Researcher: The target is a winged helix-turn-helix domain-containing protein, and the binder is a nanobody. Both are numbered straight along the chains shown.

Target sequence: MESQKKEILKSLKDGNKLTQIDAFELFKCWRLAARIKNLRDDGHQIHTEIVTLPNKKRIAYYSLIKEAPHEMASIT

Starting nanobody, the first baseline: QVKLEESGGGLVQAGGSLRLSCAASGSTDSLWVMGWFRQAPGKEREFVADIPWDYDATYYADSVKGRFTIYRDNYKNTVYLQMNSLKPEDTAVYYCNAELLSSPEEYWGQGTQVTVSS

This is the structural model for those sequences.
Amino acid sequence: MESQKKEILKSLKDGNKLTQIDAFELFKCWRLAARIKNLRDDGHQIHTEIVTLPNKKRIAYYSLIKEAPHEMASIT
Amino acid sequence: QVKLEESGGGLVQAGGSLRLSCAASGSTDSLWVMGWFRQAPGKEREFVADIPWDYDATYYADSVKGRFTIYRDNYKNTVYLQMNSLKPEDTAVYYCNAELLSSPEEYWGQGTQVTVSS
Repeated sequence: MESQKKEILKSLKDGNKLTQIDAFELFKCWRLAARIKNLRDDGHQIHTEIVTLPNKKRIAYYSLIKEAPHEMASIT
Repeated sequence: QVKLEESGGGLVQAGGSLRLSCAASGSTDSLWVMGWFRQAPGKEREFVADIPWDYDATYYADSVKGRFTIYRDNYKNTVYLQMNSLKPEDTAVYYCNAELLSSPEEYWGQGTQVTVSS
């Protein structure tokens, strides 16, 4: 768990987008969503994107927000 | 939207056995992993066992290795936990858990009480 959390964070910091299948194949992590929650609880800003595949399967992608979103000066 | 229904809990003497069942219903076509967690009074919920839906692998907490066996019946959308050599410290509410590929959310059952008396 702690080891898996660190490996997942390193991969995200390297710029990878991770799915649950990626986490299992790379890190033997069956519960990526739980590890992402752990990382969010530690203060990491992680984005979840839900994508619908052509076979109608829905897949969650996780990525680290490497820098604060660009400031939108006109947001008021 | 997955509904999990647990059964099989109860009162048993130390050294005894119980088998827990958890049936999944609803949108189960993207089940990824099912498993069991437990929570004793005054303690945090702890992991017990996992089984992936598409792979022949199982994973156990160290405290239950060799005594508990998790297995599945994909035809029935059901996961089982065979608990042998039960100890008083196994006393807890046991929760079934499922994760889907299609959602970041976890699904939980209502829990079933297991009480092991000495």

Nothing here is measured: the structures and the effects on binding are all computational predictions.

The first mutant carries Y59F in CDR2 and S102F in CDR3. In the baseline, Y59 packs on the target's W30, while S102 packs on the target's R58 and pairs with it backbone to backbone. Assess whether this mutant is likely to gain or lose affinity for the target.

Modeller: It is predicted to lose affinity, so the baseline stays. Neither new residue has a placement the model can be trusted on. A likely reason is that F102 sets a bulky, nonpolar ring beside a charged arginine. The two substitutions come together, so their shares can't be separated.

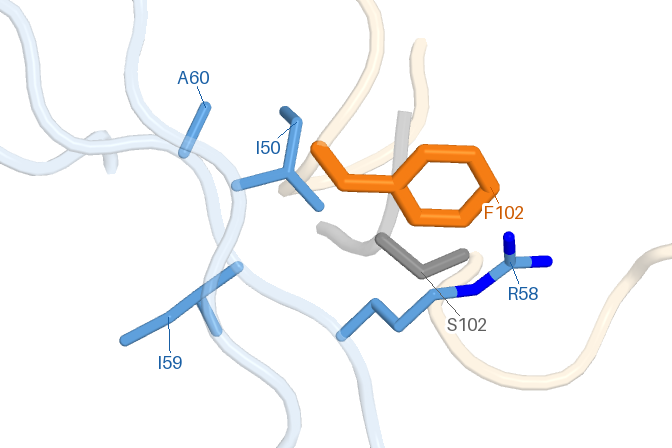
Close-up of S102F, with the old side chain in gray, the new one in orange and the target's I50, R58, I59 and A60 in blue. The close-ups each come from a single predicted structure, whose polar contacts are dashed; only those that persist from model to model count as bonds in the text.

Researcher: Next, W32E in CDR1 with T58R in CDR2. W32 packs on the target's helix residues Q20, I21 and F24, and its side chain hydrogen-bonds to the backbone of W30. T58 only grazes W30. Is this pair harmful or helpful to the complex?

Modeller: Harmful, by prediction, and the baseline is unchanged. The model gives no dependable position for E32 or R58. Probably the small, charged glutamate is a poor stand-in for a broad aromatic ring beside I21 and F24, though T58R may contribute.

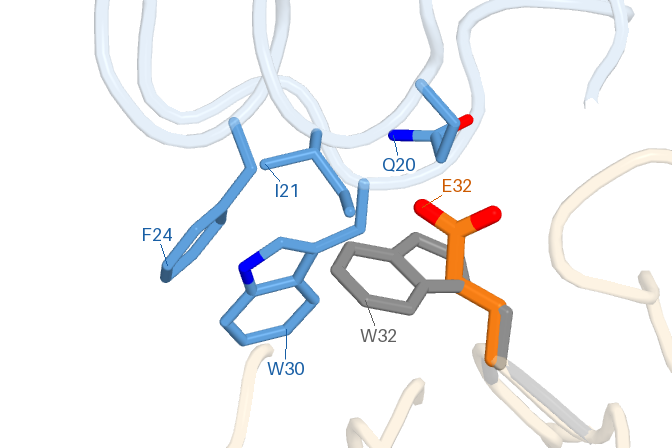
Close-up of W32E, laid onto the earlier design's pose, with the target's Q20, I21, F24 and W30.

Researcher: Now Y55D in CDR2 and E99R in CDR3. Y55 packs on the target's F24. E99 packs on the target's R31, in the loop after the helix, and forms a salt bridge with it. Is this mutant likely to strengthen binding?

Modeller: No, it probably weakens it, and the baseline holds. The new contacts can't be read with confidence. The simplest inference is charge: R99 would face R31 with the same sign, where E99 offers the opposite one. Y55D may also cost something.

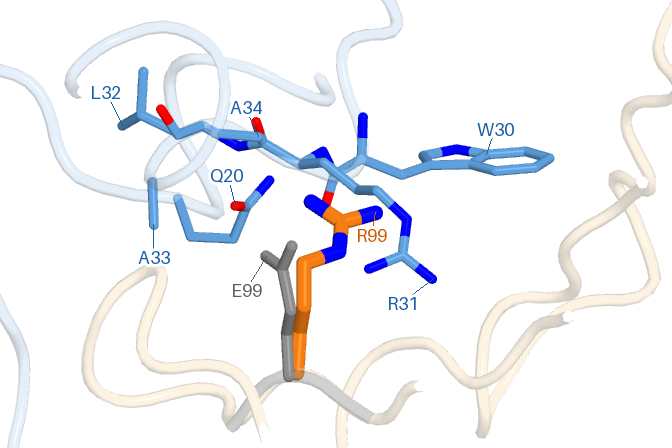
Close-up of E99R, laid onto the earlier design's pose, with the target's Q20, W30, R31, L32, A33 and A34.

Researcher: The next mutant has S30N in CDR1 and D54E in CDR2. Neither S30 nor D54 has a lasting contact with the target. Assess whether it is likely to gain or lose affinity.

Modeller: Likely neither; predicted affinity roughly holds, and the baseline is kept. New contacts do appear: N30 packs on the target's K57 and R58 and hydrogen-bonds to the backbone of R58, while E54 forms a salt bridge with K57. Elsewhere, P104 stops packing on T48. Perhaps the gains are offset by that loss, or are simply worth little at this exposed, charged edge.

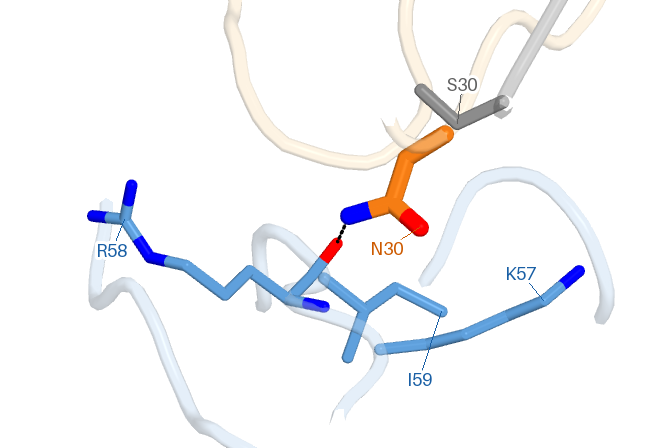
Close-up of S30N with the target's K57, R58 and I59.

Researcher: Then a triple mutant: G35Y in CDR1, Y55F in CDR2 and L101I in CDR3. G35 just brushes the target's R31, Y55 packs on F24, and L101 packs on Q20, I21 and I59. Is it harmful or helpful to the complex?

Modeller: Harmful, as modelled, so the baseline doesn't move. None of the three new side chains is placed reliably. Y55F and L101I are modest changes, whereas G35Y puts a large ring where there was no side chain at all. That bulk is a reasonable suspect, but nothing isolates it.

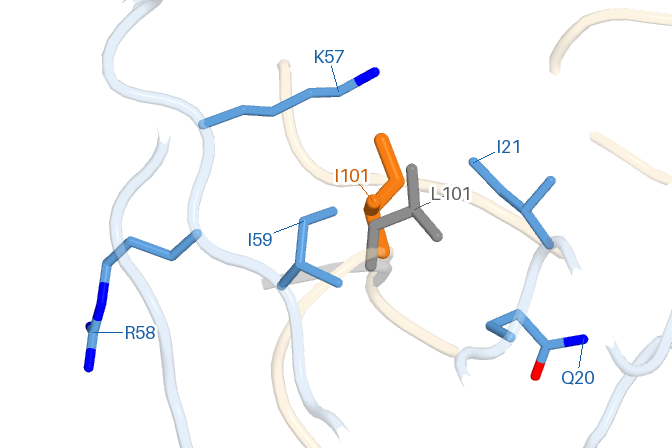
Close-up of L101I, laid onto the earlier design's pose, with the target's Q20, I21, K57, R58 and I59.

Researcher: Next come P52N in CDR2 and S102D in CDR3. P52 packs on the target's W30. S102 packs on R58 and shares a backbone-to-backbone hydrogen bond with it. Is this mutant likely to strengthen binding?

Modeller: Yes, it is predicted to, and both substitutions pass into the baseline. N52 still packs on W30. D102 packs on R58 and adds a salt bridge to it, so opposite charge is the likely benefit. E99 changes partners, giving up its salt bridge with R31 while gaining hydrogen bonds to Q20 and to the backbone of L32. P52N may also help; the two are not tested apart.

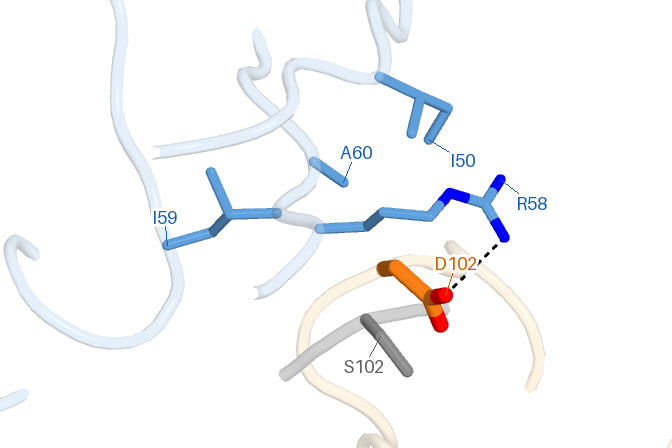
Close-up of S102D with the target's I50, R58, I59 and A60.

Researcher: On that new baseline, G35S in CDR1 and D50H in CDR2. G35 brushes the target's R31. D50 packs on W30 and holds a salt bridge with R31. Assess whether this mutant is likely to gain or lose affinity.

Modeller: It is predicted to lose affinity, and by a wide margin. The baseline stays. D50H removes a negative charge facing R31, but with no trustworthy placement for S35 or H50, the contacts don't explain so large a drop.

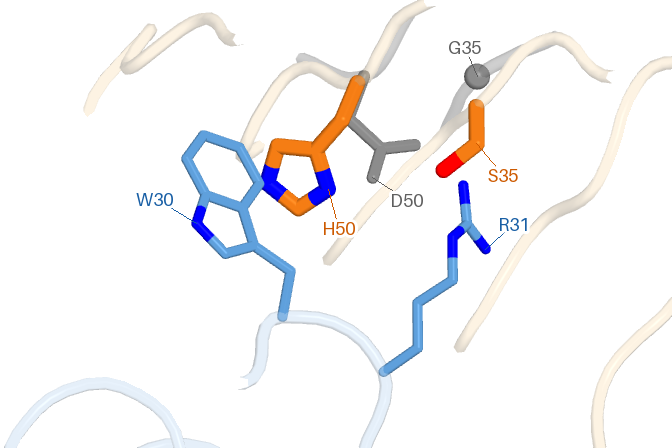
Close-up of D50H and G35S, laid onto the earlier design's pose, with the target's W30 and R31.

Researcher: Now D50H again, this time with S30N in CDR1 and D54L in CDR2. D50 has the same W30 packing and R31 salt bridge, S30 has no lasting contact, and D54 only skims the target's K57. Is this mutant harmful or helpful to the complex?

Modeller: Helpful, by prediction, and all three substitutions join the baseline. H50 packs on both W30 and R31, while N30 and L54 touch the target only lightly. E99 and E106 now form salt bridges with R31, so they probably make up for the acid lost at position 50. Since D50H also sits in a heavily losing mutant, its value seems to depend on its company.

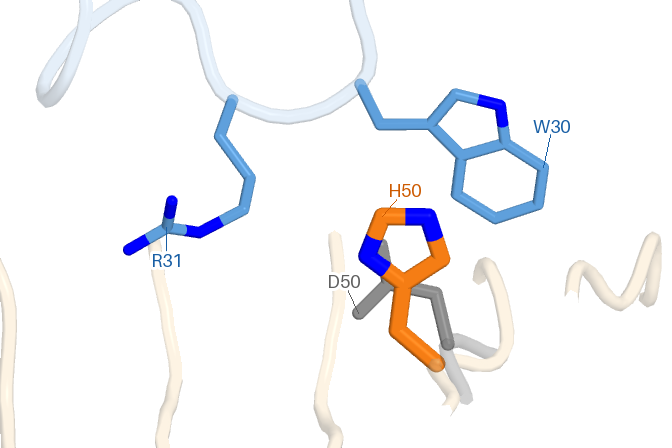
Close-up of D50H with the target's W30 and R31.

Researcher: Next, A57F in CDR2 and P104L in CDR3. A57 packs on the target's W30, and P104 packs on T48 in a strand. Is this mutant likely to strengthen binding?

Modeller: No, it probably weakens it badly, so the baseline stands. Neither F57 nor L104 settles into a believable position. One plausible cause is size, since phenylalanine is far larger than the alanine that sits against W30. P104L could be just as much to blame.

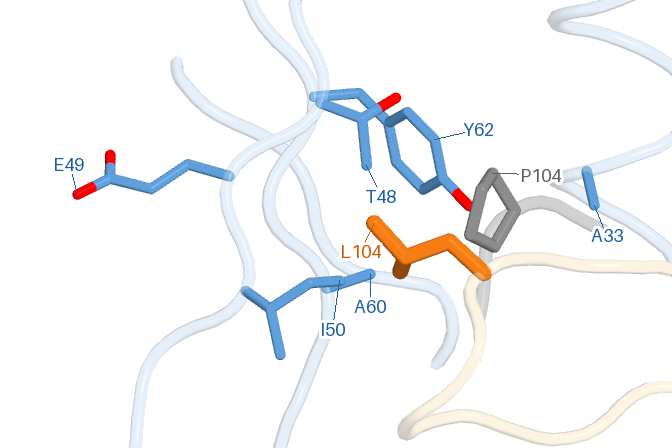
Close-up of P104L, laid onto the earlier design's pose, with the target's A33, T48, E49, I50, A60 and Y62.

Researcher: Then Y55W in CDR2 with L101R in CDR3. Y55 packs on the target's F24 and hydrogen-bonds to E25. L101 packs on Q20 and I21, and its backbone pairs with that of A60. Assess whether the mutant is likely to gain or lose affinity.

Modeller: A large loss of affinity is predicted, and the baseline remains. The modelled positions of W55 and R101 are too uncertain to interpret. Arginine's charge probably suits the nonpolar I21 poorly, though the part played by Y55W is unknown.

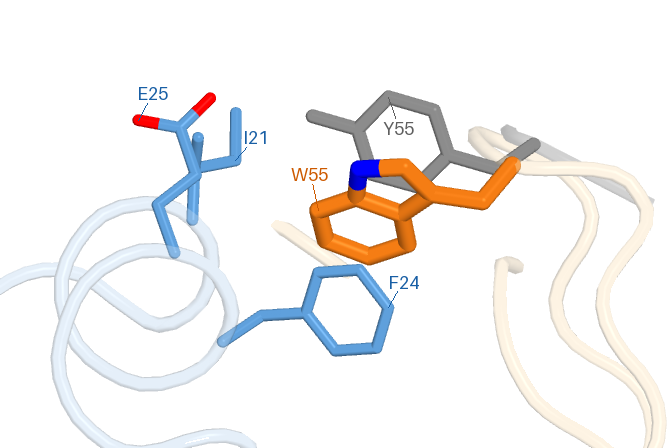
Close-up of Y55W, laid onto the earlier design's pose, with the target's I21, F24 and E25.

Researcher: The next mutant, H50D and D102S, puts back the starting residues at both positions. H50 packs on the target's W30 and R31, and D102 packs on R58 and I59. Is it harmful or helpful to the complex?

Modeller: Harmful, according to the predictions, and the baseline keeps H50 and D102. D50 recovers its salt bridge with R31, but E106 loses its own. S102 still packs on R58, without a charge to offer it. That missing charge is the likelier cost, as R31 already has E99 as an acidic partner.

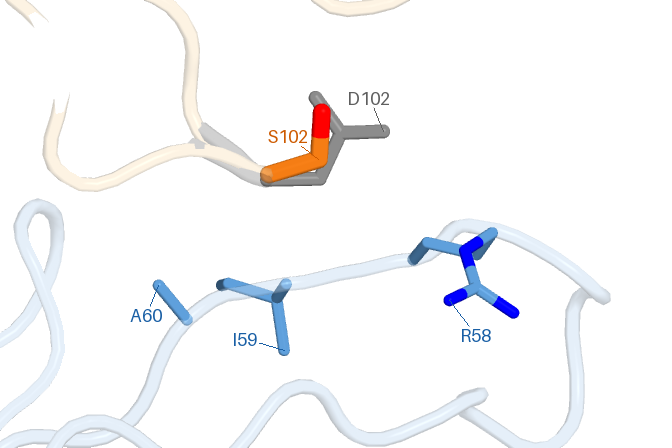
Close-up of D102S with the target's R58, I59 and A60.

Researcher: Now Y59H in CDR2 and D102V in CDR3. Y59 packs on the target's W30; D102 packs on R58 and I59. Is this mutant likely to strengthen binding?

Modeller: No, it is expected to weaken it greatly, and the baseline is retained. Much of the contact survives: H59 still packs on W30, and V102 on R58. H50, however, no longer packs on R31. Valine can't answer R58's positive charge, which may matter more than the packing it keeps. Y59H remains a second suspect.

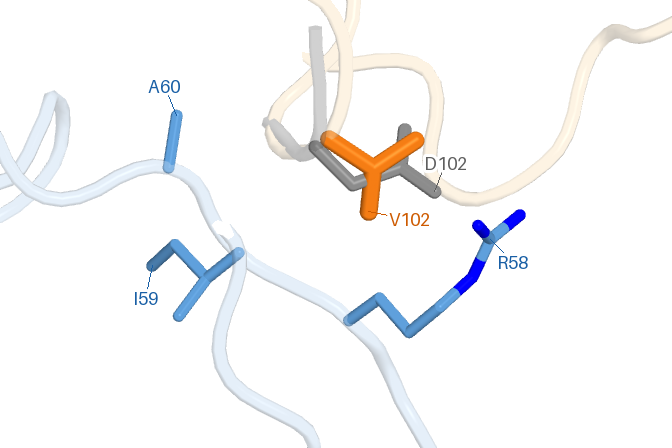
Close-up of D102V with the target's R58, I59 and A60.

Researcher: Another triple: L54V in CDR2, with N97D and L101W in CDR3. L54 grazes the target's I21, N97 hydrogen-bonds to R31, and L101 packs on Q20 and I21 while its backbone pairs with A60. Assess whether it is likely to gain or lose affinity.

Modeller: It is predicted to lose a great deal, so the baseline is untouched. No new contact is resolved well enough to trust. An acid at 97 might be expected to suit R31, yet the mutant still fails in the predictions. The bulk of W101 is a possible reason.

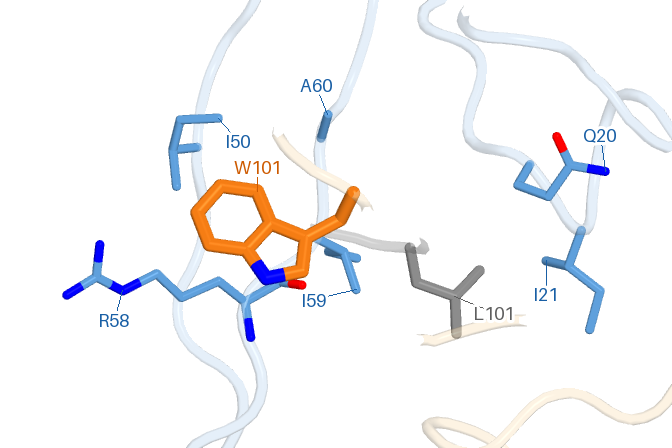
Close-up of L101W with the target's Q20, I21, I50, R58, I59 and A60.

Researcher: Next, L101F and D102N, neighbours in CDR3. L101 has the Q20 and I21 packing and the A60 backbone pairing; D102 packs on the target's R58 and I59. Is this pair harmful or helpful to the complex?

Modeller: Strongly harmful, by prediction, and the baseline carries on. Neither replacement is positioned with confidence. N102 is close to aspartate in size but has no charge, so losing the negative partner for R58 is a fair inference. F101 may add to the damage.

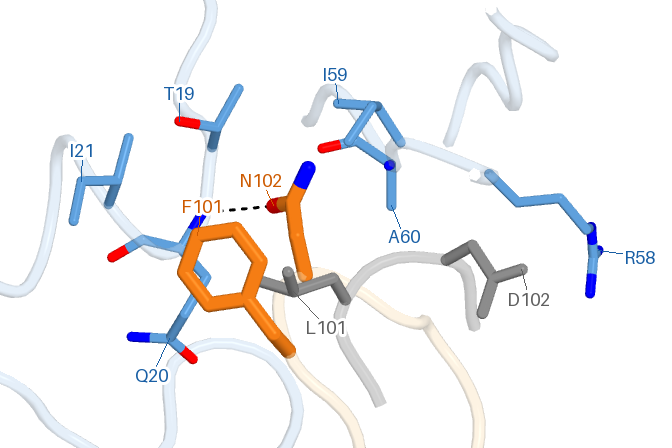
Close-up of L101F and D102N with the target's T19, Q20, I21, R58, I59 and A60.

Researcher: Then three changes in CDR3: N97D, L101Y and D102H. N97 hydrogen-bonds to the target's R31, L101 packs on Q20 and I21 and pairs with A60, and D102 packs on R58 and I59. Is this mutant likely to strengthen binding?

Modeller: No, a marked weakening is predicted, and the baseline stays put. The model can't say where the three new side chains go. H102 gives up the negative charge beside R58, which is the plainest likely cost, but the result belongs to all three together.

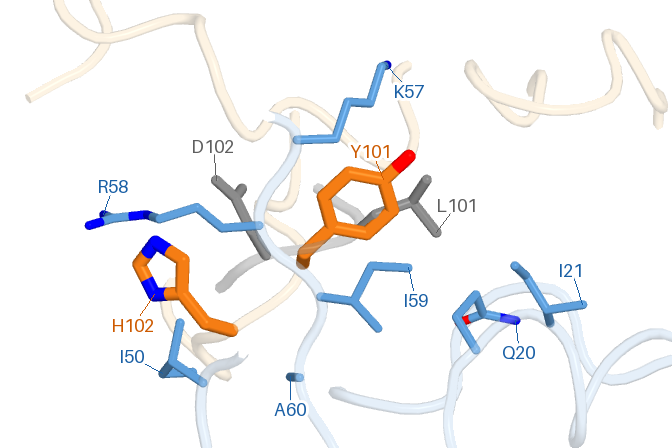
Close-up of L101Y and D102H with the target's Q20, I21, I50, K57, R58, I59 and A60.

Researcher: Now Y55V and Y59N in CDR2 with L101T in CDR3. Y55 packs on the target's F24 and hydrogen-bonds to E25, Y59 packs on W30, and L101 has its Q20 and I21 packing and A60 pairing. Assess whether the mutant is likely to gain or lose affinity.

Modeller: It is predicted to lose affinity, and the baseline stays. V55 still packs on F24 and N59 on W30, while T101 keeps the backbone pairing but not the packing. Valine's side chain can't hydrogen-bond to E25, which probably accounts for part of the loss.

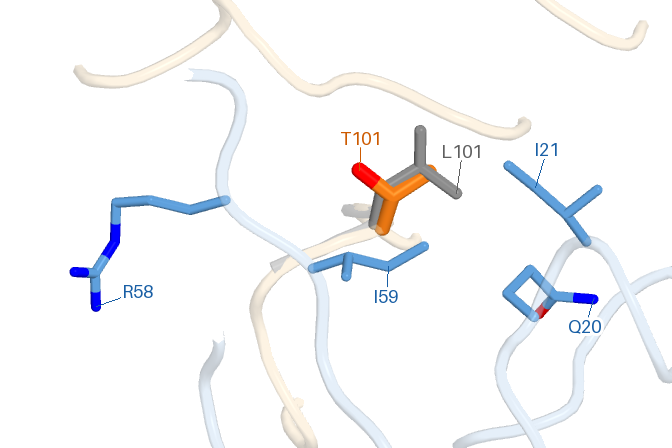
Close-up of L101T with the target's Q20, I21, R58 and I59.

Researcher: Next, W32F in CDR1 and E106P in CDR3. W32 packs on the target's Q20 and F24 and hydrogen-bonds to Q20 and to the backbone of W30. E106 packs on A34 and forms a salt bridge with R31. Is this mutant harmful or helpful to the complex?

Modeller: Harmful, and severely so in the predictions; the baseline is kept. The new contacts are too uncertain to describe. Both substitutions remove polar groups in use: phenylalanine can't make tryptophan's side-chain hydrogen bonds, and proline has no charge for R31. Either loss could matter.

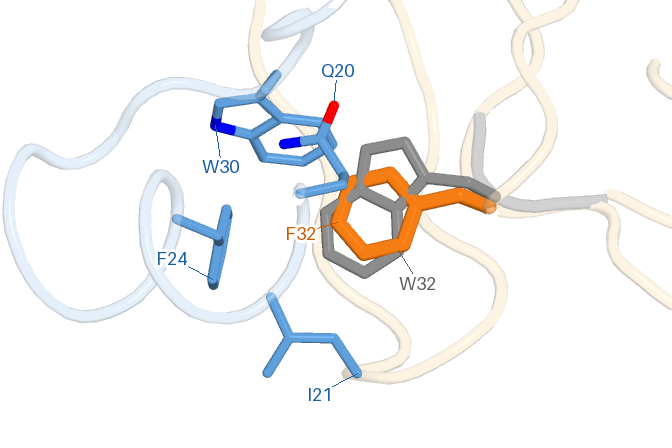
Close-up of W32F with the target's Q20, I21, F24 and W30.

Researcher: Now G35S in CDR1 and D56N in CDR2. Neither G35 nor D56 has a lasting contact with the target. Is this mutant likely to strengthen binding?

Modeller: Yes, it is predicted to, and both substitutions enter the baseline. The contacts don't explain why: S35 merely brushes R31, N56 touches nothing steadily, and V33 even stops packing on W30. G35S also appears in a heavily losing mutant beside D50H, so it isn't reliably good or bad by itself.

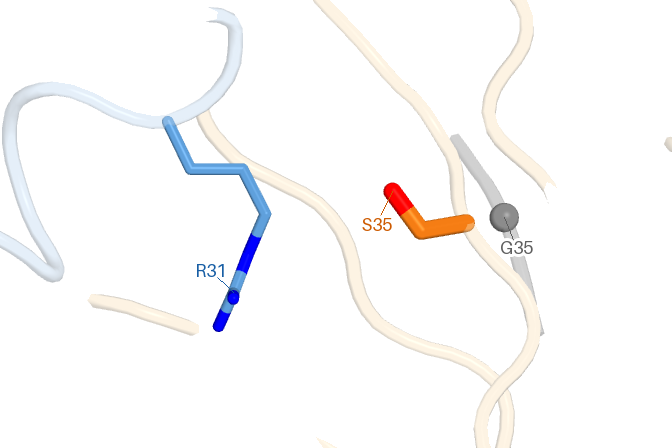
Close-up of G35S with the target's R31.

Researcher: And N30Y in CDR1 with L101T in CDR3. N30 lightly touches the target's K57 and R58. L101 packs on Q20 and I21 and pairs with A60 through its backbone. Assess whether this mutant is likely to gain or lose affinity.

Modeller: It is predicted to gain affinity, and both substitutions are carried forward. Y30 packs on K57 and R58 and hydrogen-bonds to the backbone of R58. T101 gives up the side-chain packing but keeps the A60 pairing, while E99 and the backbone of L100 each gain a hydrogen bond to Q20. The larger aromatic side chain at 30 is the likely source of benefit, though L101T isn't tested alone here.

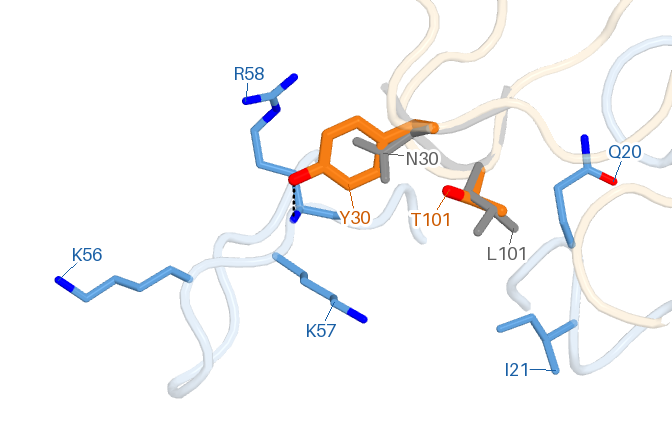
Close-up of L101T and N30Y with the target's Q20, K56, K57, R58 and I21.

Researcher: Which design is the best overall, and what does this target want from a binder?

Modeller: The best is this last baseline, predicted to bind far better than the start. It differs by S30Y, G35S, D50H, P52N, D54L, D56N, L101T and S102D.

Final nanobody: QVKLEESGGGLVQAGGSLRLSCAASGSTDYLWVMSWFRQAPGKEREFVAHINWLYNATYYADSVKGRFTIYRDNYKNTVYLQMNSLKPEDTAVYYCNAELTDSPEEYWGQGTQVTVSS

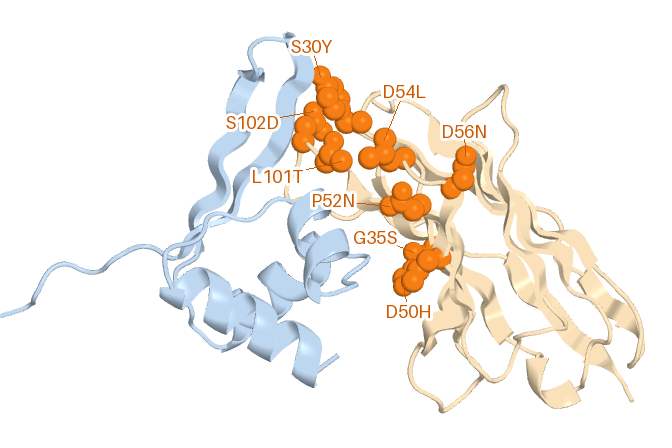
The whole final complex, with the target in pale blue, the binder in pale orange and the side chains that differ from the start as orange spheres.

Modeller: The predictions favor three things. The first is aromatic and polar contact along the target's helix and the loop after it. W32 covers Q20, I21 and F24, Y55 reaches F24 and E25, and Y59 packs on W30. Every replacement tried at these three positions sits in a losing mutant, so they are best left alone.

The second is negative charge for the target's arginines. E99 and E106 serve R31, and D102 serves R58. At 102, serine, phenylalanine, valine, asparagine and histidine all fall short of aspartate, always alongside another change. N97 hydrogen-bonds to R31, and swapping it for aspartate fares badly twice, so more acid isn't automatically better.

The third is restraint in size. Position 101 appears to need its backbone pairing with A60 more than a large side chain: tryptophan, phenylalanine, tyrosine and arginine all sit in heavily losing mutants, while threonine appears in one loser and one winner. A57 and P104 are also safest unchanged, on the strength of a single joint test.

Position 30 has room to grow, and tyrosine looks best there, over K57 and R58. Histidine at 50 and serine at 35 depend on their partners, so they are best judged in combination.